# Mutating a minibinder against a CHC2 zinc finger protein

The target is a CHC2 zinc finger domain-containing protein from an unclassified Faecalibacterium.

Target sequence: MSLYQKIKSAITVRQVGEMYGMEPDRHGMVCCPFHSDSDPSMKLNDTYYYCFGCGANGDAIDLTAKLFDLNPRQAAEKLASDFGLDPDKPPANAIALPPPSAA

Starting binder, the initial template: QIKKIKKKIKKILKKMIAFYNWFIRFFRRNGVDLEDPEGYEEFEEQLEDGYEFLKEKLEKLEKKLKKLKKKLKN

Computed backbone of the complex, before any changes:
Amino acid sequence: MSLYQKIKSAITVRQVGEMYGMEPDRHGMVCCPFHSDSDPSMKLNDTYYYCFGCGANGDAIDLTAKLFDLNPRQAAEKLASDFGLDPDKPPANAIALPPPSAA
Amino acid sequence: QIKKIKKKIKKILKKMIAFYNWFIRFFRRNGVDLEDPEGYEEFEEQLEDGYEFLKEKLEKLEKKLKKLKKKLKN
């Protein structure tokens, strides 16, 4: 299971928003951090975010990438670190050990 | 005024349409089969949840519009 798949199965987009300081209301709405708006305009759900004001959208990795100006790999690594996901593989080169050959 | 409220209603409807068009693509990309009755029910539930807050705003604006039309009826 890839790091991307682990994140999608373990972390909701709502949880990402809450981790980084957002407070969704009972409709899952927050003020969008990507454009200026005094009213909640961005939906945080389990699998997606969508801003009705500026159109920003994506999944948990996309939201983290946009919030911190990261590429998708950096965003996935940040989420794994911040949420305490158990990485199967270290980020360093794995030259010391051959890859497993079994499924 | 009535003109301003109608403009706000139109803007909300455009946002709901834009979300619907995006949400169809997003839902299909995530592998949900809309030809399956259970998949279609899930789609409709998540669509409704997605723009529920806009529907509430729309209802408030429609009530406000109704009141203003009564005042102009003479």

Every structure and outcome here is a computed prediction, not a laboratory measurement.

## Round 1: L54F

Binder Leu54, on helix 2, rests against target Phe52. Would L54F loosen the predicted grip?

Result: Yes, it would. Phe54 still meets target Phe52, but binder Phe53 no longer does, so the larger ring may crowd its neighbour.

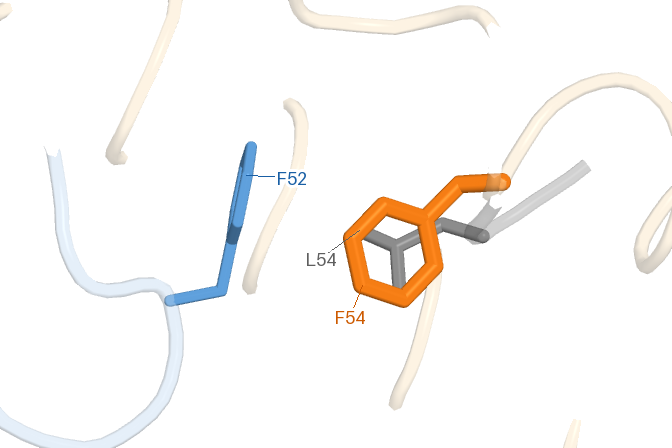
L54F beside target Phe52, with the old side chain gray, the new one orange and target residues blue. The close-ups each come from a single predicted structure, whose polar contacts are dashed; the text goes by what most predictions agree on, which may be fewer bonds.

## Round 2: E52A/F53G

Binder Glu52 hydrogen-bonds to target His27, while Phe53 covers target His27, Met29 and Phe52. Is E52A/F53G predicted to bind better than the template, worse or the same?

Result: About the same, so the template stays. Both new residues only graze target His27, and the contacts do not explain why this costs so little.

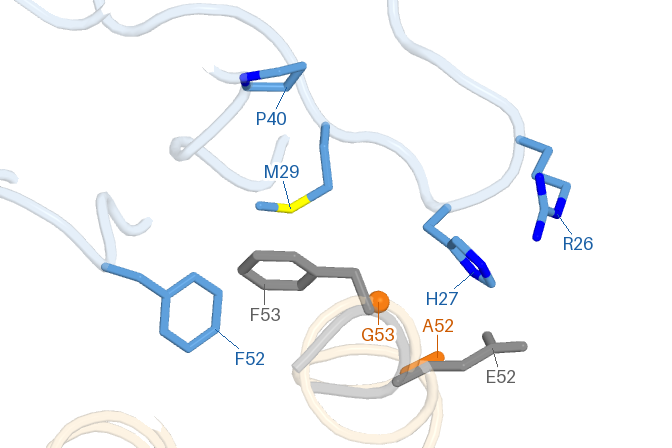
E52A/F53G with target Arg26, His27, Met29, Pro40 and Phe52.

## Round 3: A18E/G50L

Binder Ala18 brushes target Tyr50, and Gly50 skims target Lys43, Tyr48 and Phe52. Which way, if any, would A18E/G50L move predicted binding?

Result: Sharply downward. No reliable pose emerges. Leucine may not fit where glycine sits, though the added negative charge could also matter.

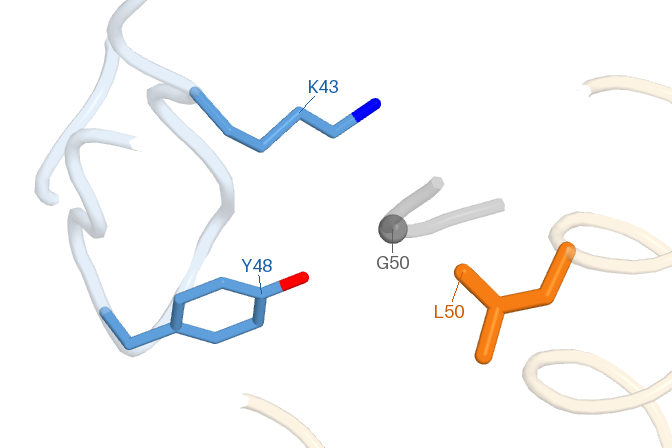
G50L laid onto the template's pose, beside target Lys43 and Tyr48.

## Round 4: K15F/F26K

On binder helix 1, Lys15 leans on target Phe52, and Phe26 on target Thr47 and Tyr48. With K15F/F26K, is binding predicted to drop?

Result: Yes, steeply. The binder cannot be placed with confidence. Trading a ring for a charge beside target Tyr48 is a plausible cause, but neither mutation is tested alone.

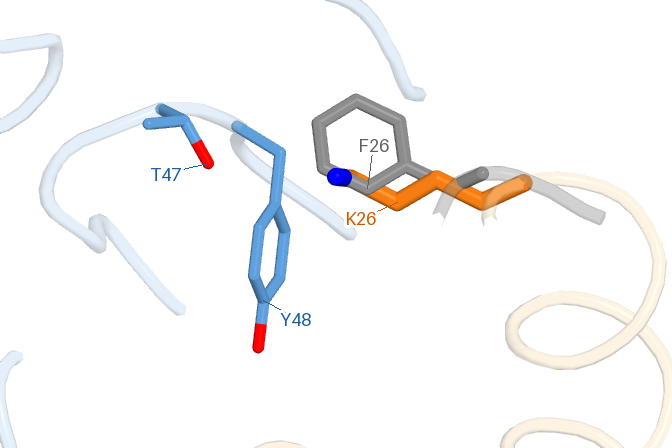
F26K beside target Thr47 and Tyr48.

## Round 5: W22I

Binder Trp22 lies against target Tyr48, Tyr50 and Asn57, hydrogen-bonding to the last. Does W22I reduce modelled affinity?

Result: Yes, greatly, leaving no dependable pose. Isoleucine lacks both the broad ring and its hydrogen-bond donor, which suggests that tryptophan anchors helix 1.

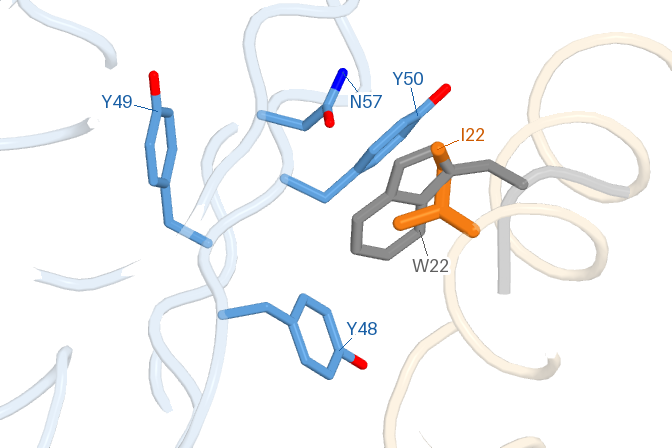
W22I with target Tyr48, Tyr49, Tyr50 and Asn57.

## Round 6: Q46L

Binder Gln46 just reaches target Tyr48. How does Q46L compare with the template in predicted affinity?

Result: It falls short. Leu46 settles against target Lys43 and Phe52, and the binder shifts. Despite gains elsewhere, binder Lys15 leaves target Phe52, and binder Phe19 and Trp22 leave target Tyr48. The new packing seems to come at helix 1's expense.

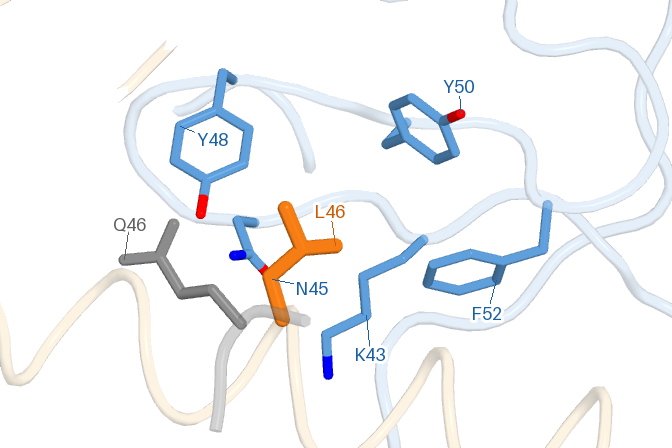
Q46L near target Lys43, Tyr48 and Phe52, with the old binder laid onto the new pose.

## Round 7: A18R/F23L/F26Y

Binder Ala18 grazes target Tyr50. Binder Phe23 and Phe26 press on target Tyr48, and Phe26 also meets target Thr47. Would A18R/F23L/F26Y loosen the predicted grip?

Result: No, it would tighten, and this becomes the template. Tyr26 hydrogen-bonds to target Thr47 while keeping its ring on Tyr48. Arg18 and Leu23 retain their predecessors' contacts. The added hydroxyl may help, but the credit belongs to the set.

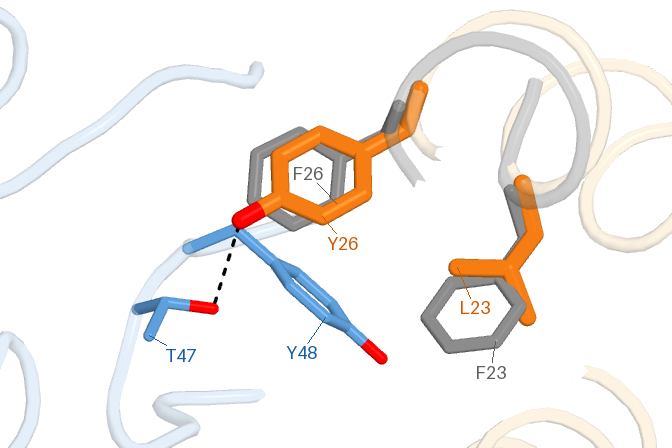
F23L/F26Y beside target Thr47 and Tyr48.

## Round 8: K15R/F19I

Binder Lys15 touches target Phe52, and Phe19 nestles among target Tyr48, Tyr50 and Phe52. Is predicted binding better, worse or the same with K15R/F19I?

Result: Far worse, with no trustworthy pose. Branched isoleucine may fit this aromatic cluster poorly, although arginine could share the blame.

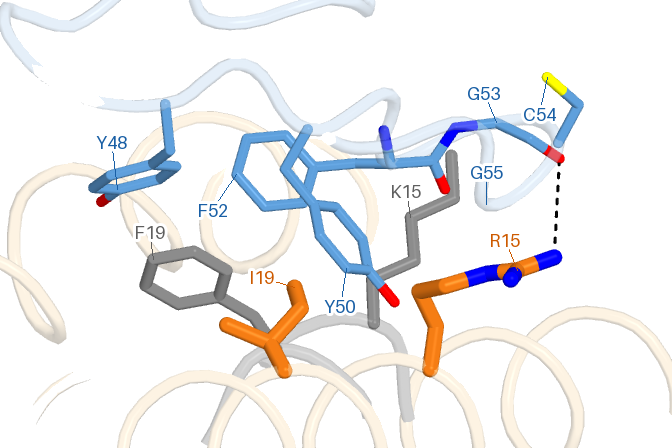
K15R/F19I with target Tyr48, Tyr50 and Phe52 through Gly55.

## Round 9: W22Y/F53M

Binder Trp22 spans target Tyr48, Tyr50 and Asn57, while Phe53 spans target His27, Met29 and Phe52. Where would W22Y/F53M move predicted binding?

Result: Far downward. Tyr22 keeps the same neighbours but lacks the hydrogen bond to target Asn57. Met53 lies on target Met29 and Pro40, giving up His27 and Phe52. Either loss could matter.

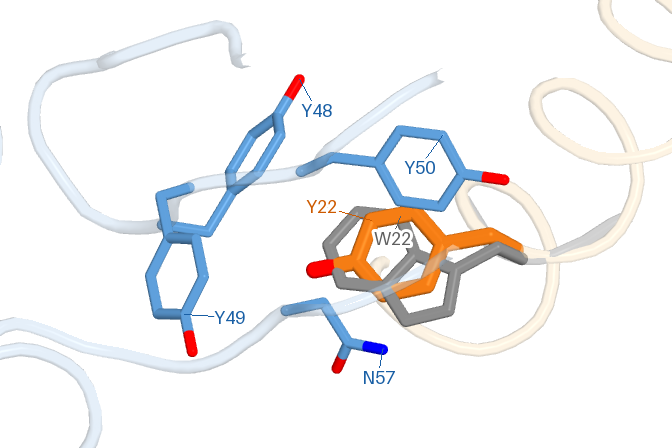
W22Y with target Tyr48, Tyr49, Tyr50 and Asn57.

## Round 10: E52A

In this template, binder Glu52 rests on target His27 without a hydrogen bond. If E52A is introduced, is binding predicted to drop?

Result: No, it is predicted to rise, and E52A joins the template. Ala52 hardly reaches target His27. Perhaps glutamate sheds water there with too little in return. In hindsight, this gain may have masked a cost of F53G in round 2.

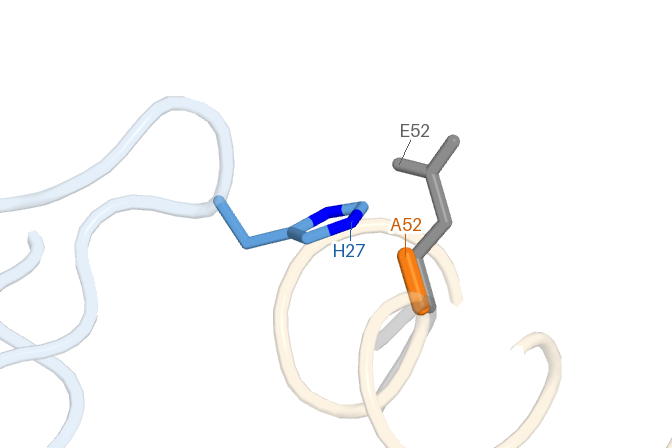
E52A beside target His27.

## Round 11: R18Y/W22Y

Binder Arg18 skims target Tyr50, while Trp22 covers target Tyr48 and Tyr50 and bonds to Asn57. Does R18Y/W22Y reduce computed affinity?

Result: Yes, by a lot. Tyr18 stays peripheral, and Tyr22 again packs without the hydrogen bond. Binder Gln46 gains bonds to target Asn45 and Tyr48, but binder Asp49 loses its backbone bond with target Lys43, and binder Tyr51 leaves target Phe52. Every tryptophan replacement has fared badly, making W22Y the likelier cause.

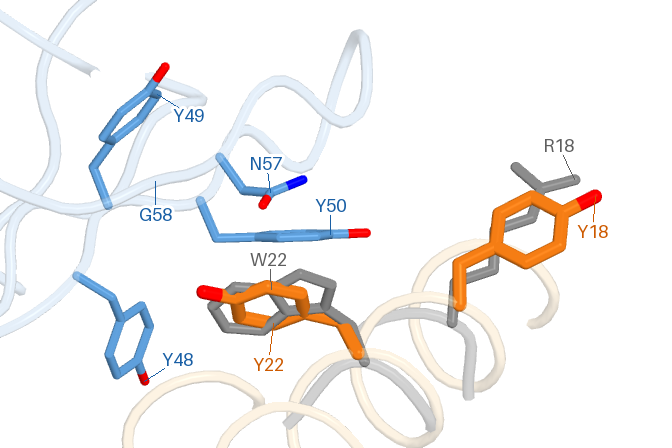
R18Y/W22Y with target Tyr48, Tyr50 and Asn57.

## Round 12: K8R/Q46M

Binder Lys8 has no lasting target contact, and Gln46 brushes target Asn45 and Tyr48. How does K8R/Q46M compare in predicted affinity?

Result: It outperforms the template and replaces it. Met46 packs against target Tyr48, which binder Leu23 releases, while Arg8 finds no steady partner. Flexible methionine may fit where branched leucine shifted the pose, though its effect is not isolated.

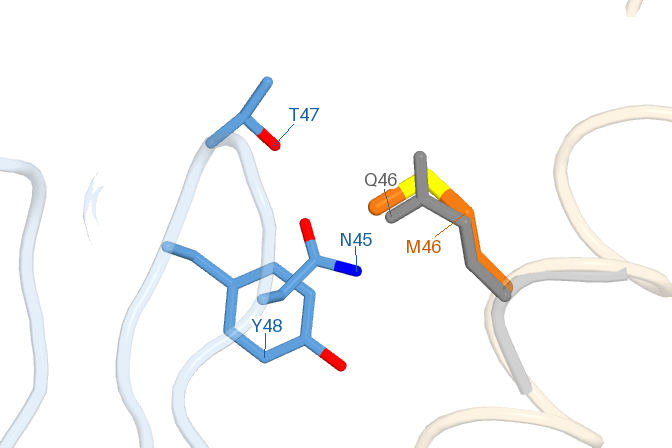
Q46M with target Asn45, Thr47 and Tyr48.

## Round 13: K15R/R18V/F53G

Binder Lys15 meets target Phe52, Arg18 grazes target Tyr50, and Phe53 covers target His27, Met29 and Phe52. Would K15R/R18V/F53G loosen the modelled grip?

Result: Yes, greatly. Arg15 adds a hydrogen bond to target Phe52's backbone, and Val18 stays marginal. Gly53 only skims target His27, which binder Ala52 now leans on, and binder Tyr51 loses target Phe52. Lost aromatic packing probably outweighs the gains.

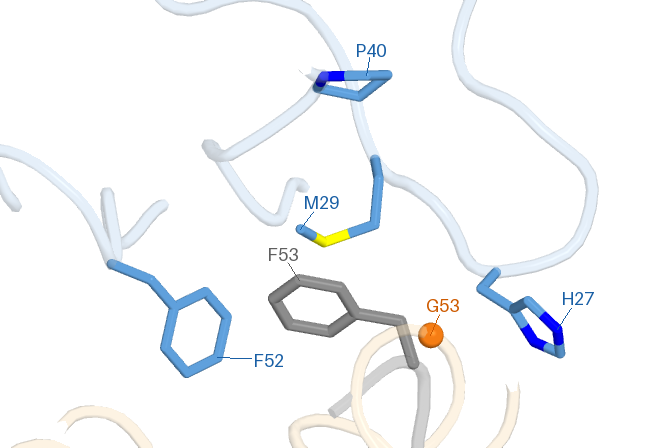
F53G with target His27, Met29, Pro40 and Phe52.

## Round 14: F53G/K57L/K71A

Binder Phe53 sits on target His27, Met29 and Phe52, whereas binder Lys57 and Lys71 make no regular contact. Is F53G/K57L/K71A predicted to bind better, worse or the same?

Result: Worse. Gly53 scarcely reaches target His27, and binder Leu57 and Ala71 remain unengaged, so the missing ring is the simplest explanation.

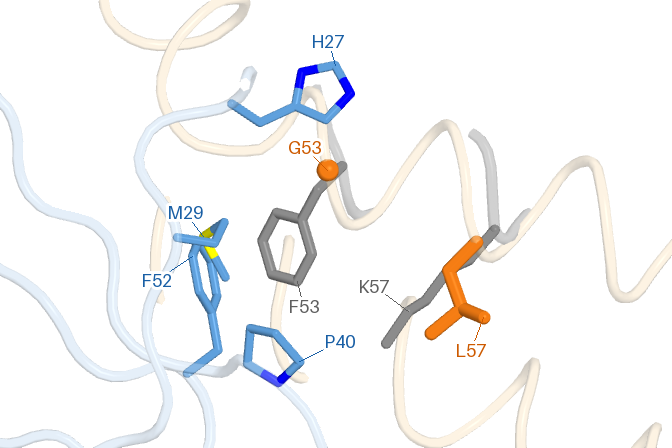
F53G/K57L with target His27, Met29, Pro40 and Phe52.

## Round 15: Y51L/L54Q

Binder Tyr51 and Leu54 both press on target Phe52. In what direction would Y51L/L54Q move predicted binding?

Result: Downward. Both replacements still touch target Phe52, but binder Phe53 trades it for target Pro40, and binder Ala52 settles on target His27. A smaller side chain and a more polar one may enclose target Phe52 less well.

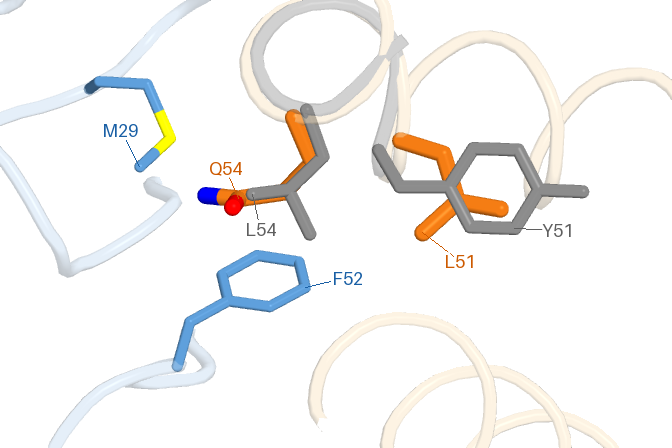
Y51L/L54Q beside target Met29 and Phe52.

## Round 16: M46Q/F53H/K60R

Binder Met46 lies on target Tyr48, Phe53 covers target His27, Met29 and Phe52, and binder Lys60 has no steady partner. With M46Q/F53H/K60R, is binding predicted to drop?

Result: Yes. Gln46 swaps its packing for a hydrogen bond to target Asn45, and binder Leu23 returns to target Tyr48. Binder His53 keeps the ring's contacts, and Arg60 stays unengaged. Greater polarity at 46 or 53 may be the cost.

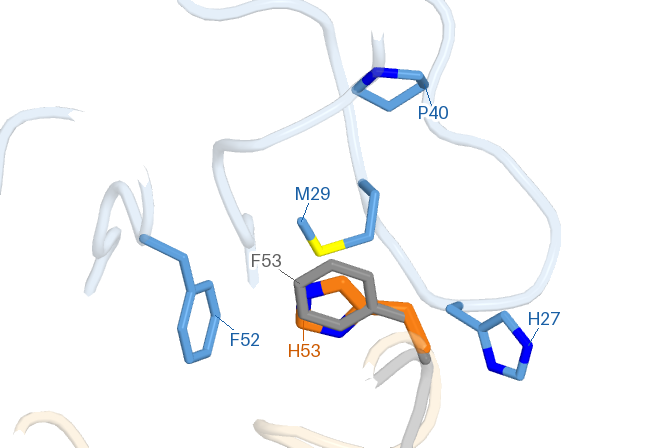
F53H with target His27, Met29, Pro40 and Phe52.

## Round 17: K15Q/F19L/L54I

Binder Lys15, Phe19 and Leu54 surround target Phe52, with Phe19 also touching target Tyr48 and Tyr50. Does K15Q/F19L/L54I reduce predicted affinity?

Result: Yes, severely, and the pose shifts. Gln15 bonds to the backbone of target Gly53 instead, Leu19 loses target Tyr48, and Ile54 disengages. Binder Tyr51 also leaves target Phe52. New contacts from binder Glu42 and Met46 apparently cannot compensate.

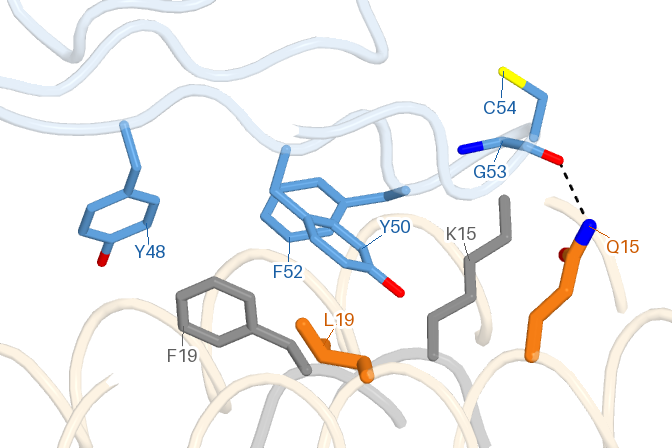
K15Q/F19L with target Tyr48, Tyr50, Phe52 and Gly53.

## The best design and what the target favors

The best design comes from round 12 and carries K8R/A18R/F23L/F26Y/Q46M/E52A. It is predicted to bind far better than the start, with a confidently modelled interface.

Final sequence: QIKKIKKRIKKILKKMIRFYNWLIRYFRRNGVDLEDPEGYEEFEEMLEDGYAFLKEKLEKLEKKLKKLKKKLKN

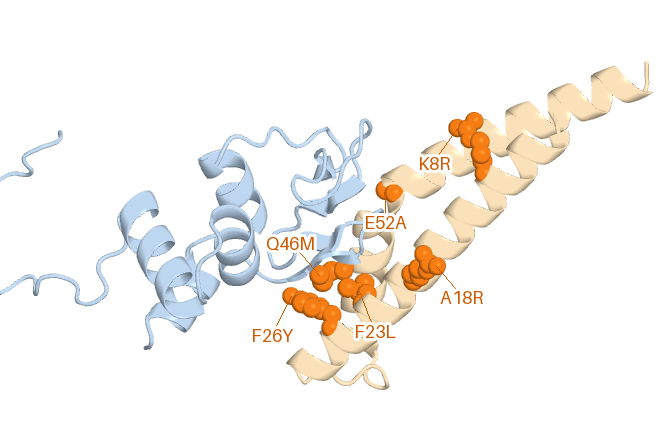
The final complex, with the target pale blue, the binder pale orange and mutated side chains as orange spheres.

The predictions favor a binder that wraps target Tyr48, Tyr50 and Phe52 in aromatic and nonpolar side chains. On helix 1, that means Phe19, Trp22 with its hydrogen bond to target Asn57, and probably Tyr26 bonding to target Thr47. On helix 2, they favor flexible Met46 against target Tyr48, a nonpolar ring at 53, and alanine over glutamate at 52.

Binder Lys15, Tyr51 and Leu54 complete the enclosure of target Phe52. Binder Asp49 and Glu56 form salt bridges with target Lys43 and Arg26 respectively, though no mutation tests them.

The predictions disfavor replacing binder Trp22, or placing leucine at 46 or phenylalanine at 54. Less directly, combined mutations argue against removing the rings at 19, 26 and 53 or adding bulk at Gly50. New contacts do not appear to pay when they disturb this aromatic packing.